# A nanobody against a bacterial DUF4375 protein, one substitution at a time

The target is a bacterial DUF4375 domain-containing protein, and the binder is a nanobody of 122 residues.

Target sequence: MQLIEIEPYFWELYEDSENIYLNVCINMSAVSWAKTICLDKQTIQQYQTQGKGFIDDLAKRIESSQFRKDYERFYSFPDASAEQKEGMLLAFNEYRAKQNLSHLT

Starting nanobody: DVQLVESGGGLVQPGGSLRLSCAASGRTSDIVNDGWFRQAPGKEREFIGAIWKRIGIAYYALSEKGRFTISRDNSKNTLYLQMNSLRPEDTAVYYCAATRSYRIRQSLFAYWGQGTLVTVSS

Predicted complex (target, then binder):
């Protein structure tokens, strides 16, 4: 599992040997959680051609769908497994460690 | 440093097939996408398609859909272009290229091979 790209406090993209994953941070008043999904081929190709701005827009729509409770009406991206989420956490911690090391040098 | 070497070009009759290879060497671990371009005489370089190395998802230029297939052998660090139903207008120098970007844009391809000539003629 590797971190591909990050919008701090909002979303991250991850890859493994088979899939691309999007983690969206949802902030609702005093409560925060994440929506973690496996992207389809068409969405991956849109990211490759349109870049970070495409993910920004997608993450905003996913976040809104959580507030409306209507995600399943618009999206069929499956949730990431617990094992996949654990791999993402390790990749994120590696990223954080590199930031701390870069700061000390 | 990444070095790319194309092979498999040559003379082929219209309607024929040809498979191009691109062997990569050097510091290839950071390469995200590699792909194929071509340049016909007197024309600008044209994007054919690229493949996301790690996950194997290929992206093709709209005009090349259906006749050309991009694949990789990751154990050999080799990119392939399978070309079928070749036409005289496919005559060009074919280049492989690689990028460290997750984006697919020609300006982001930093590593290029020297090219291999494909001639489609009777």
């Amino acid at each position: 599992m590797q971190l591909i790209e990050i919008e701090p406090y909002f979303w991250e993209l991850y890859e493994d040997s088979e899939n691309i994953y999007l983690n969206v941070c949802i902030n609702m008043s005093a409560v925060s959680w994440a929506k973690t999904i496996c992207l389809d081929k068409q969405t991956i190709q849109q990211y490759q051609t349109q870049g970070k701005g495409f993910i920004d827009d997608l993450a905003k729509r996913i976040e809104s769908s959580q507030f409306r409770k209507d995600y399943e009406r618009f999206y069929s991206f499956p949730d990431a497994s617990a094992e996949q989420k654990e791999g993402m956490l390790l990749a994120f911690n590696e990223y954080r460690a590199k930031q701390n090391l870069s700061h000390l040098t | 440093d990444v070095q790319l070497v194309e092979s498999g070009g040559g003379l082929v009759q219209p309607g024929g097939s040809l498979r191009l290879s691109c062997a990569a060497s050097g510091r290839t671990s950071d390469i995200v996408n590699d792909g194929w371009f071509r340049q016909a005489p007197g024309k600008e370089r044209e994007f054919i398609g690229a493949i996301w190395k790690r996950i194997g998802i290929a992206y093709y230029a709209l005009s090349e859909k259906g006749r050309f297939t991009i694949s990789r052998d990751n154990s050999k660090n080799t990119l392939y272009l399978q070309m079928n139903s070749l036409r005289p207008e496919d005559t060009a120098v074919y280049y492989c290229a690689a990028t460290r970007s997750y984006r697919i844009r020609q300006s982001l391809f930093a590593y290029w091979g020297q090219g291999t000539l494909v001639t489609v003629s009777s």

Residues are numbered sequentially along each chain, without an antibody numbering scheme. The nanobody sits against a target helix carrying Lys41, Ile44, Gln45, Tyr47, Gln48 and Thr49, and reaches across to the strand residues Ile4, Glu15 and Ile20.

In the nanobody's CDR2 loop, Trp52 spans the helix and strands, Arg54 and Ile55 lie along the target stretch from Glu15 to Ile20, and Ile57, Ala58 and Tyr59 follow the helix. From CDR3, Tyr102 meets both strands and helix, while Arg103 and Ile104 gather around target Gln48, as does Asn33 from CDR1.

The structures and binding outcomes here are all computational predictions, not measured in any experiment. Each design is compared with the parent sequence, meaning the best one up to that point.

## 1. W52H

Replacing Trp52 in CDR2 with histidine is expected to reduce affinity greatly. The tryptophan rests against target Ile4, Ile20, Ile44 and Gln48 and donates a hydrogen bond to Glu15. With histidine, the nanobody has no reliable placement on the target. Histidine can also donate a hydrogen bond, but its smaller, more polar ring probably cannot cover this hydrophobic patch.

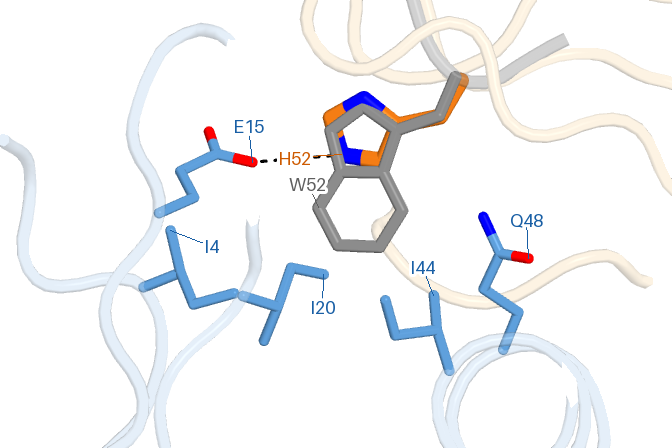
W52H, with the old side chain in gray, the new one in orange, and target Ile4, Glu15, Ile20, Ile44 and Gln48 in blue. Only one of the repeated predictions is pictured each time, with dashes for its possible hydrogen bonds; the text goes by what most predictions agree on, which may be fewer bonds.

## 2. R103I

With isoleucine in place of Arg103 in CDR3, predicted binding is improved. The arginine hydrogen-bonds to the backbone of target Gln48 and Thr49 and touches Gly51. Isoleucine gives up these contacts and settles against Tyr47 and Gln48. Compact nonpolar packing may be worth more here than hydrogen bonds that require a flexible, well-hydrated side chain to hold still. R103I becomes part of the parent sequence.

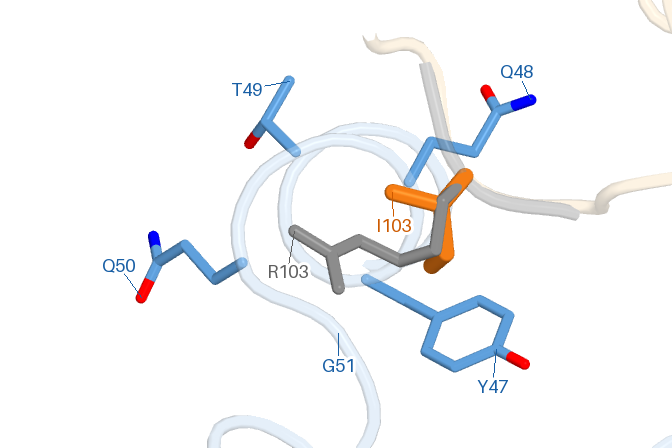
R103I beside target Tyr47, Gln48, Thr49, Gln50 and Gly51.

## 3. W52F

The design with phenylalanine at nanobody position 52 is inferior by the score. The new ring contacts target Glu15, Ile20 and Ile44, but lacks tryptophan's reach to Ile4 and Gln48 and its hydrogen bond to Glu15. Nearby, nanobody Ile55 gains contact with target Asn19 and nanobody Tyr102 with Glu15, while nanobody Arg54 loses Asp16. These adjustments apparently do not make up for the missing indole, and Trp52 stays.

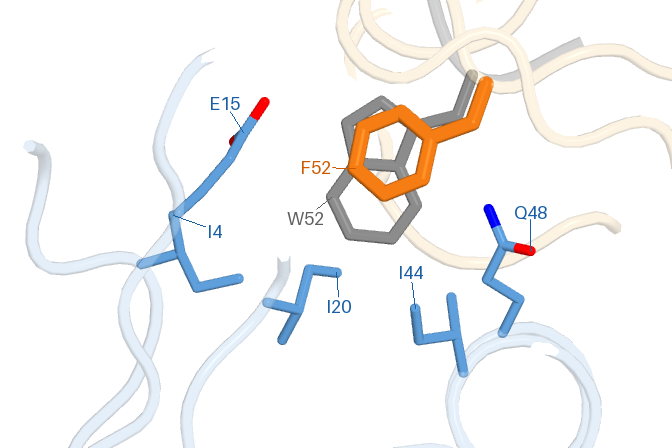
W52F among target Ile4, Glu15, Ile20, Ile44 and Gln48.

## 4. W52R

Predicted binding is sharply reduced when nanobody Trp52 becomes arginine. The model gives no dependable arrangement of the complex. Although arginine could in principle pair with target Glu15, it would also bring a charge among the isoleucines that tryptophan covers, and shedding water there is likely to be costly.

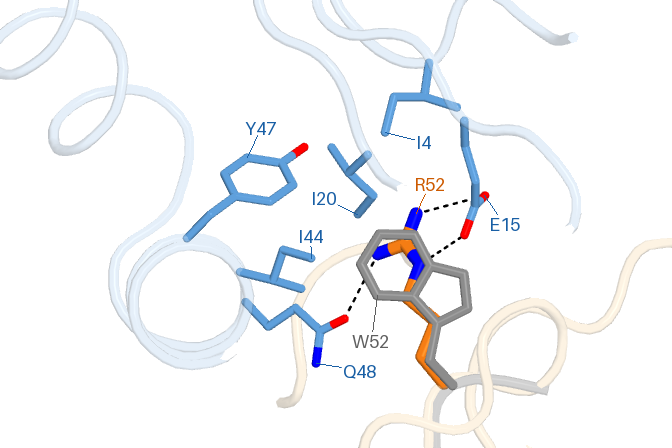
W52R with target Ile4, Glu15, Ile20, Ile44, Tyr47 and Gln48.

## 5. I104F

Exchanging Ile104 in CDR3 for phenylalanine is expected to reduce affinity. Both residues lie against target Gln48 and share a backbone-to-backbone hydrogen bond with it, so the contacts do not explain the difference. A broad, rigid ring may simply fit less comfortably than a branched aliphatic chain.

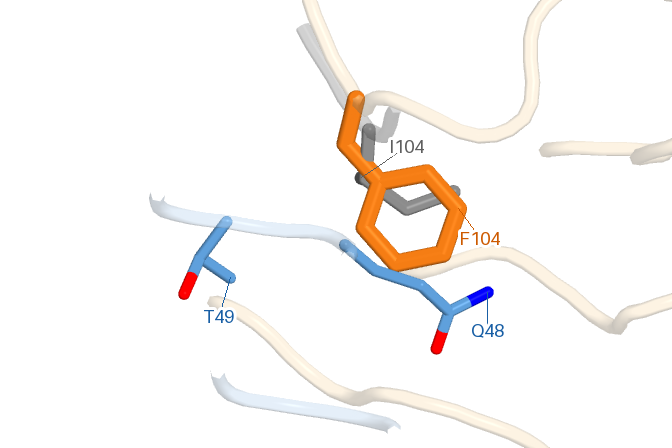
I104F next to target Gln48 and Thr49.

## 6. I103K

Lysine in place of nanobody Ile103 makes the design far inferior by the score. Where isoleucine fits against target Tyr47 and Gln48, lysine leaves the binding geometry uncertain. Lost nonpolar packing may contribute. Positive charge alone is an incomplete explanation, because the starting design accommodates arginine here, perhaps through hydrogen bonds to the target backbone that lysine reproduces poorly.

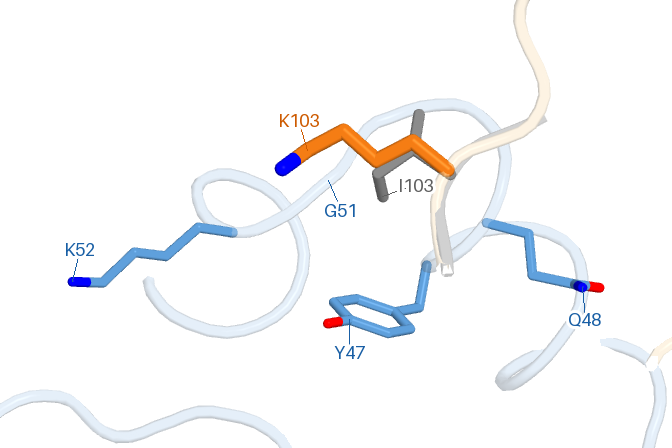
I103K near target Tyr47, Gln48, Gly51 and Lys52.

## 7. Y102L

When leucine replaces Tyr102 in CDR3, predicted binding is greatly reduced. The tyrosine touches target Ile4 and Tyr47 and hydrogen-bonds to Glu15, whereas the variant cannot be positioned with confidence. Leucine remains hydrophobic but is shorter and has no hydroxyl, which suggests that nonpolar character alone is insufficient here.

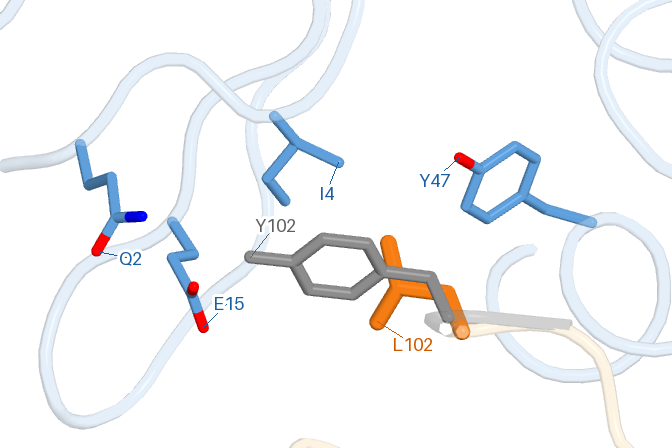
Y102L laid onto the parent's pose, with target Gln2, Ile4, Glu15 and Tyr47.

## 8. I104E

A large reduction in affinity is expected from changing nanobody Ile104 to glutamate. No trustworthy complex emerges. Glutamate has the backbone atoms needed for isoleucine's hydrogen bond to target Gln48, so the likelier problem is its side chain, which puts a strongly hydrated carboxylate where a hydrocarbon rests against the target.

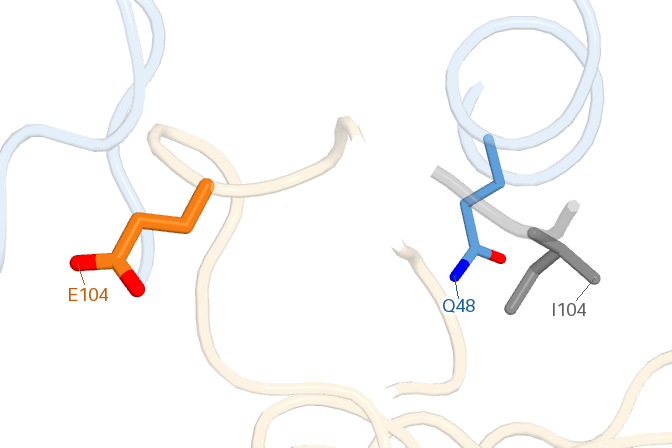
I104E superimposed on the parent's pose, beside target Gln48.

## 9. I57R

Substituting arginine for Ile57 in CDR2 gives a design that is markedly inferior by the score. Isoleucine leans on Lys41 and Ile44 of the target helix, but the arginine variant finds no convincing fit. A positive charge is plausibly unwelcome beside a lysine and a hydrophobic side chain.

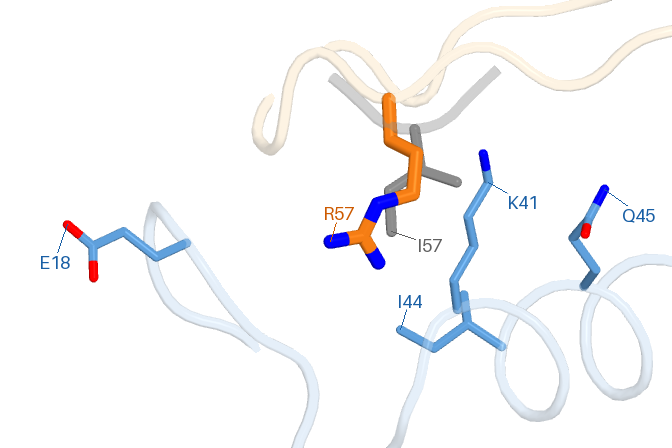
I57R with target Glu18, Lys41, Ile44 and Gln45.

## 10. I104N

Asparagine at nanobody position 104 strongly reduces predicted binding. The modeled complex is too uncertain to show whether isoleucine's contacts with target Gln48 survive. Asparagine is neutral and fairly close to isoleucine in size, so this result, taken with glutamate's, points to polarity as a liability even without charge.

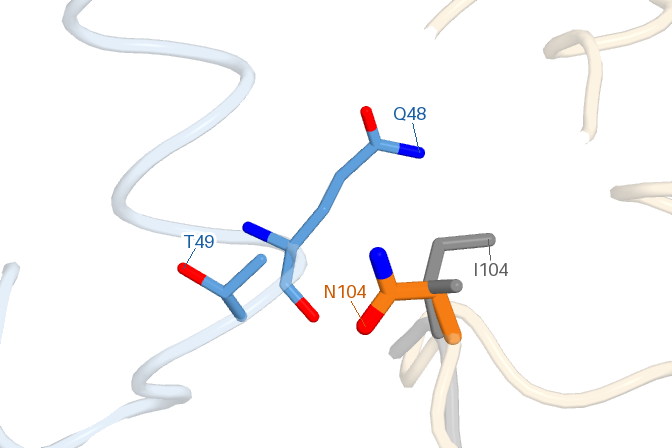
I104N placed on the parent's pose, with target Gln48 and Thr49.

## 11. W52S

Shortening nanobody Trp52 to serine is expected to reduce affinity severely. The nanobody is left without a well-defined position. Serine is much too small to span target Ile4, Ile20 and Ile44 as tryptophan does, and its hydroxyl probably falls short of Glu15. The parent sequence keeps its tryptophan.

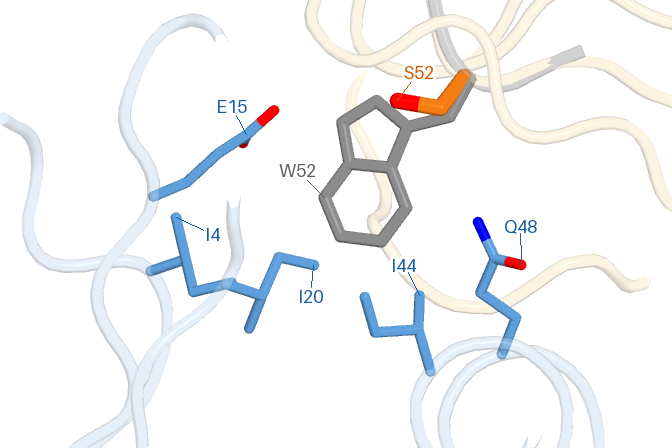
W52S facing target Ile4, Glu15, Ile20, Ile44 and Gln48.

## 12. N33W

The design carrying tryptophan instead of Asn33 in CDR1 is far inferior by the score. Asparagine hydrogen-bonds to target Gln48, while the variant yields no credible bound structure. Since CDR2 and CDR3 also converge on that glutamine, a bulky ring may crowd its neighbors as well as remove the bond.

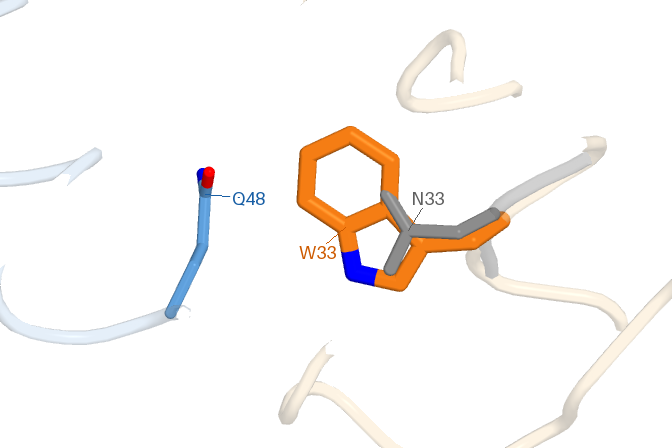
N33W alongside target Gln48.

## 13. R54T

Predicted binding is essentially unchanged when Arg54 in CDR2 becomes threonine. Arginine forms a salt bridge with target Glu15, lies against Glu15 and Asp16, and hydrogen-bonds to Gln2. Threonine makes only a hydrogen bond to Glu15. The richer arginine network thus seems to add little, as is common for polar contacts that compete with water. The substitution is not carried forward.

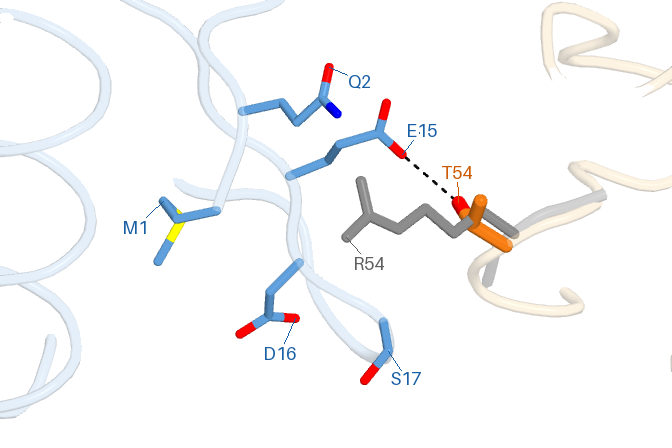
R54T near target Met1, Gln2, Glu15, Asp16 and Ser17.

## 14. I57W

Tryptophan in place of nanobody Ile57 is expected to enhance affinity. It retains the contacts with target Lys41 and Ile44 and extends to Ile20 and Asp40. The indole probably helps by covering more surface between helix and strand without the charge that arginine brings.

Other nanobody residues adjust. Trp52 and Tyr102 gain packing against target Glu15, and Ile55 against target Asn19. Arg54 loses its hydrogen bond to target Gln2, and Tyr102 its contact with target Tyr47. I57W joins R103I in the parent sequence.

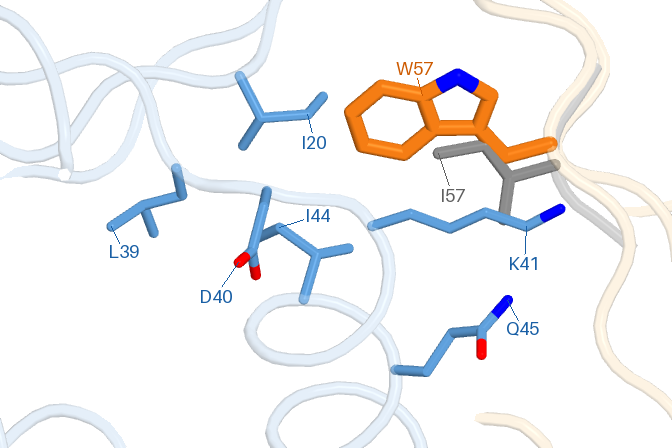
I57W with target Ile20, Leu39, Asp40, Lys41, Ile44 and Gln45.

## 15. I104L

Changing nanobody Ile104 to leucine produces a design that is superior by the score. The backbone hydrogen bond and packing with target Gln48 persist, so the contacts offer no clear reason. Leucine has the same size and nonpolar character but branches farther from the backbone, which might ease the local fit. The parent sequence now includes I104L.

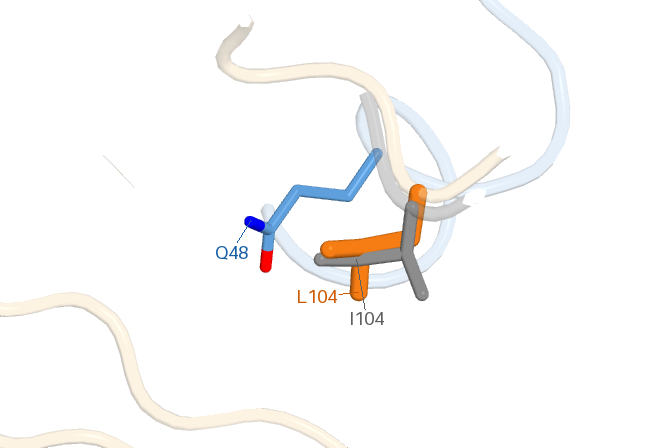
I104L next to target Gln48.

## 16. Y102H

With histidine replacing nanobody Tyr102, predicted binding is reduced. In the current parent sequence, tyrosine rests on target Ile4 and Glu15, hydrogen-bonds to Glu15, and bonds through its backbone to Gln48. Histidine touches Ile4 and Tyr47 but makes neither hydrogen bond. Its ring seems to preserve some packing while being too short to engage the glutamate.

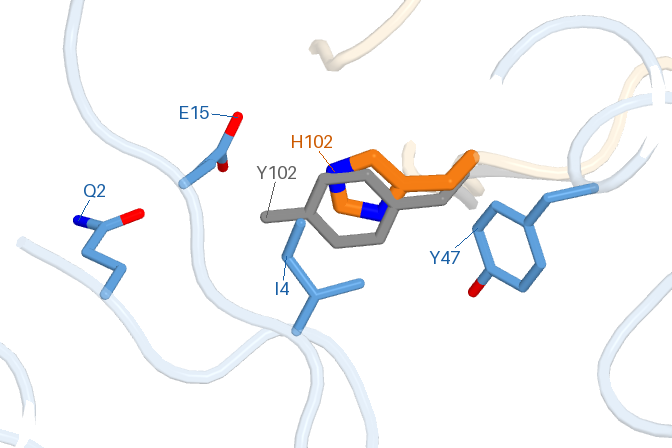
Y102H among target Gln2, Ile4, Glu15 and Tyr47.

## 17. R54P

Proline at nanobody position 54 is expected to reduce affinity substantially. Arginine now lies against target Glu15 and Asp16, whereas proline only grazes these residues and Ser17. Nanobody Trp52 also loses its packing against Glu15, although nanobody Tyr102 regains target Tyr47. Because threonine is tolerated in an earlier parent sequence, losing arginine is unlikely to be the whole cause. Proline restricts the backbone and lacks an amide hydrogen, so it may distort CDR2.

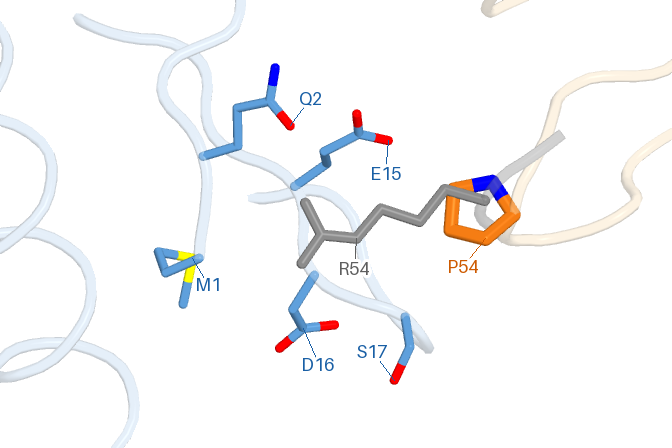
R54P beside target Met1, Gln2, Glu15, Asp16 and Ser17.

## 18. Y102W

Swapping nanobody Tyr102 for tryptophan leaves the design far inferior by the score. The model settles on no reliable complex to compare with tyrosine's contacts at target Ile4, Glu15 and Gln48. Tryptophan is wider and holds its hydrogen-bond donor in a different place, so it may be unable to fit and reach Glu15 at once. Tyr102 is retained.

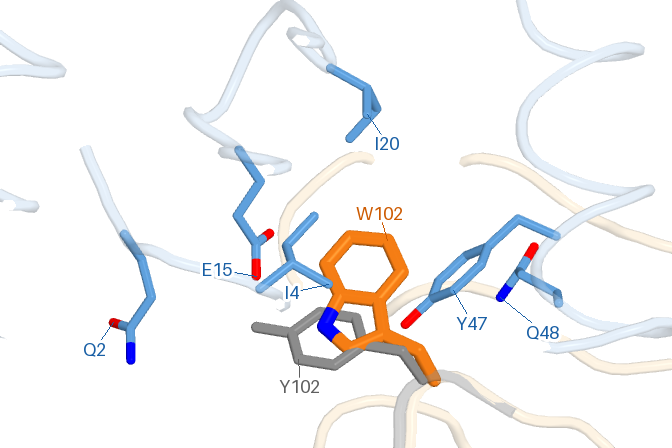
Y102W with target Gln2, Ile4, Glu15, Ile20, Tyr47 and Gln48.

## The resulting nanobody

The best of the series is design 15, which carries R103I, I57W and I104L. It is far superior to the starting design by the score, and its interface is predicted with confidence.

Final sequence: DVQLVESGGGLVQPGGSLRLSCAASGRTSDIVNDGWFRQAPGKEREFIGAIWKRIGWAYYALSEKGRFTISRDNSKNTLYLQMNSLRPEDTAVYYCAATRSYILRQSLFAYWGQGTLVTVSS

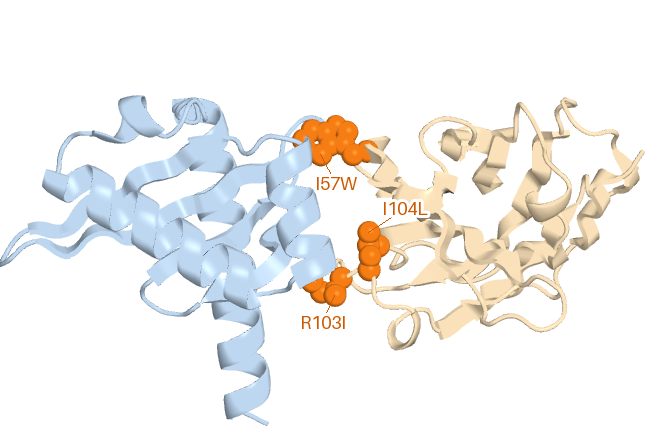
The whole final complex, with the target in pale blue, the nanobody in pale orange, and the side chains changed by I57W, R103I and I104L as orange spheres.

## What this target wants from a binder

The predictions favor an aromatic core covering target Ile4, Ile20 and Ile44 while supplying hydrogen bonds to Glu15. Nanobody Trp52 and Tyr102 combine these roles, and every replacement tried for either fares worse, including other aromatics. At nanobody position 57, a large, uncharged tryptophan extends the covered surface.

Around target Gln48, the models prefer aliphatic side chains on the nanobody, with isoleucine at 103 and leucine at 104, together with the small hydrogen-bonding Asn33. Nanobody position 54 accepts either arginine or threonine. The binder's Ile55, Ala58 and Tyr59 also make contact, but their preferences are unexplored.

The predictions argue against smaller or charged residues at binder position 52, arginine at 57, lysine at 103, polar or aromatic residues at 104, tryptophan at 33 or 102, and proline at 54. Overall, they favor nonpolar surface shaped to each site, with the hydrogen bonds to target Glu15 and Gln48 kept in place.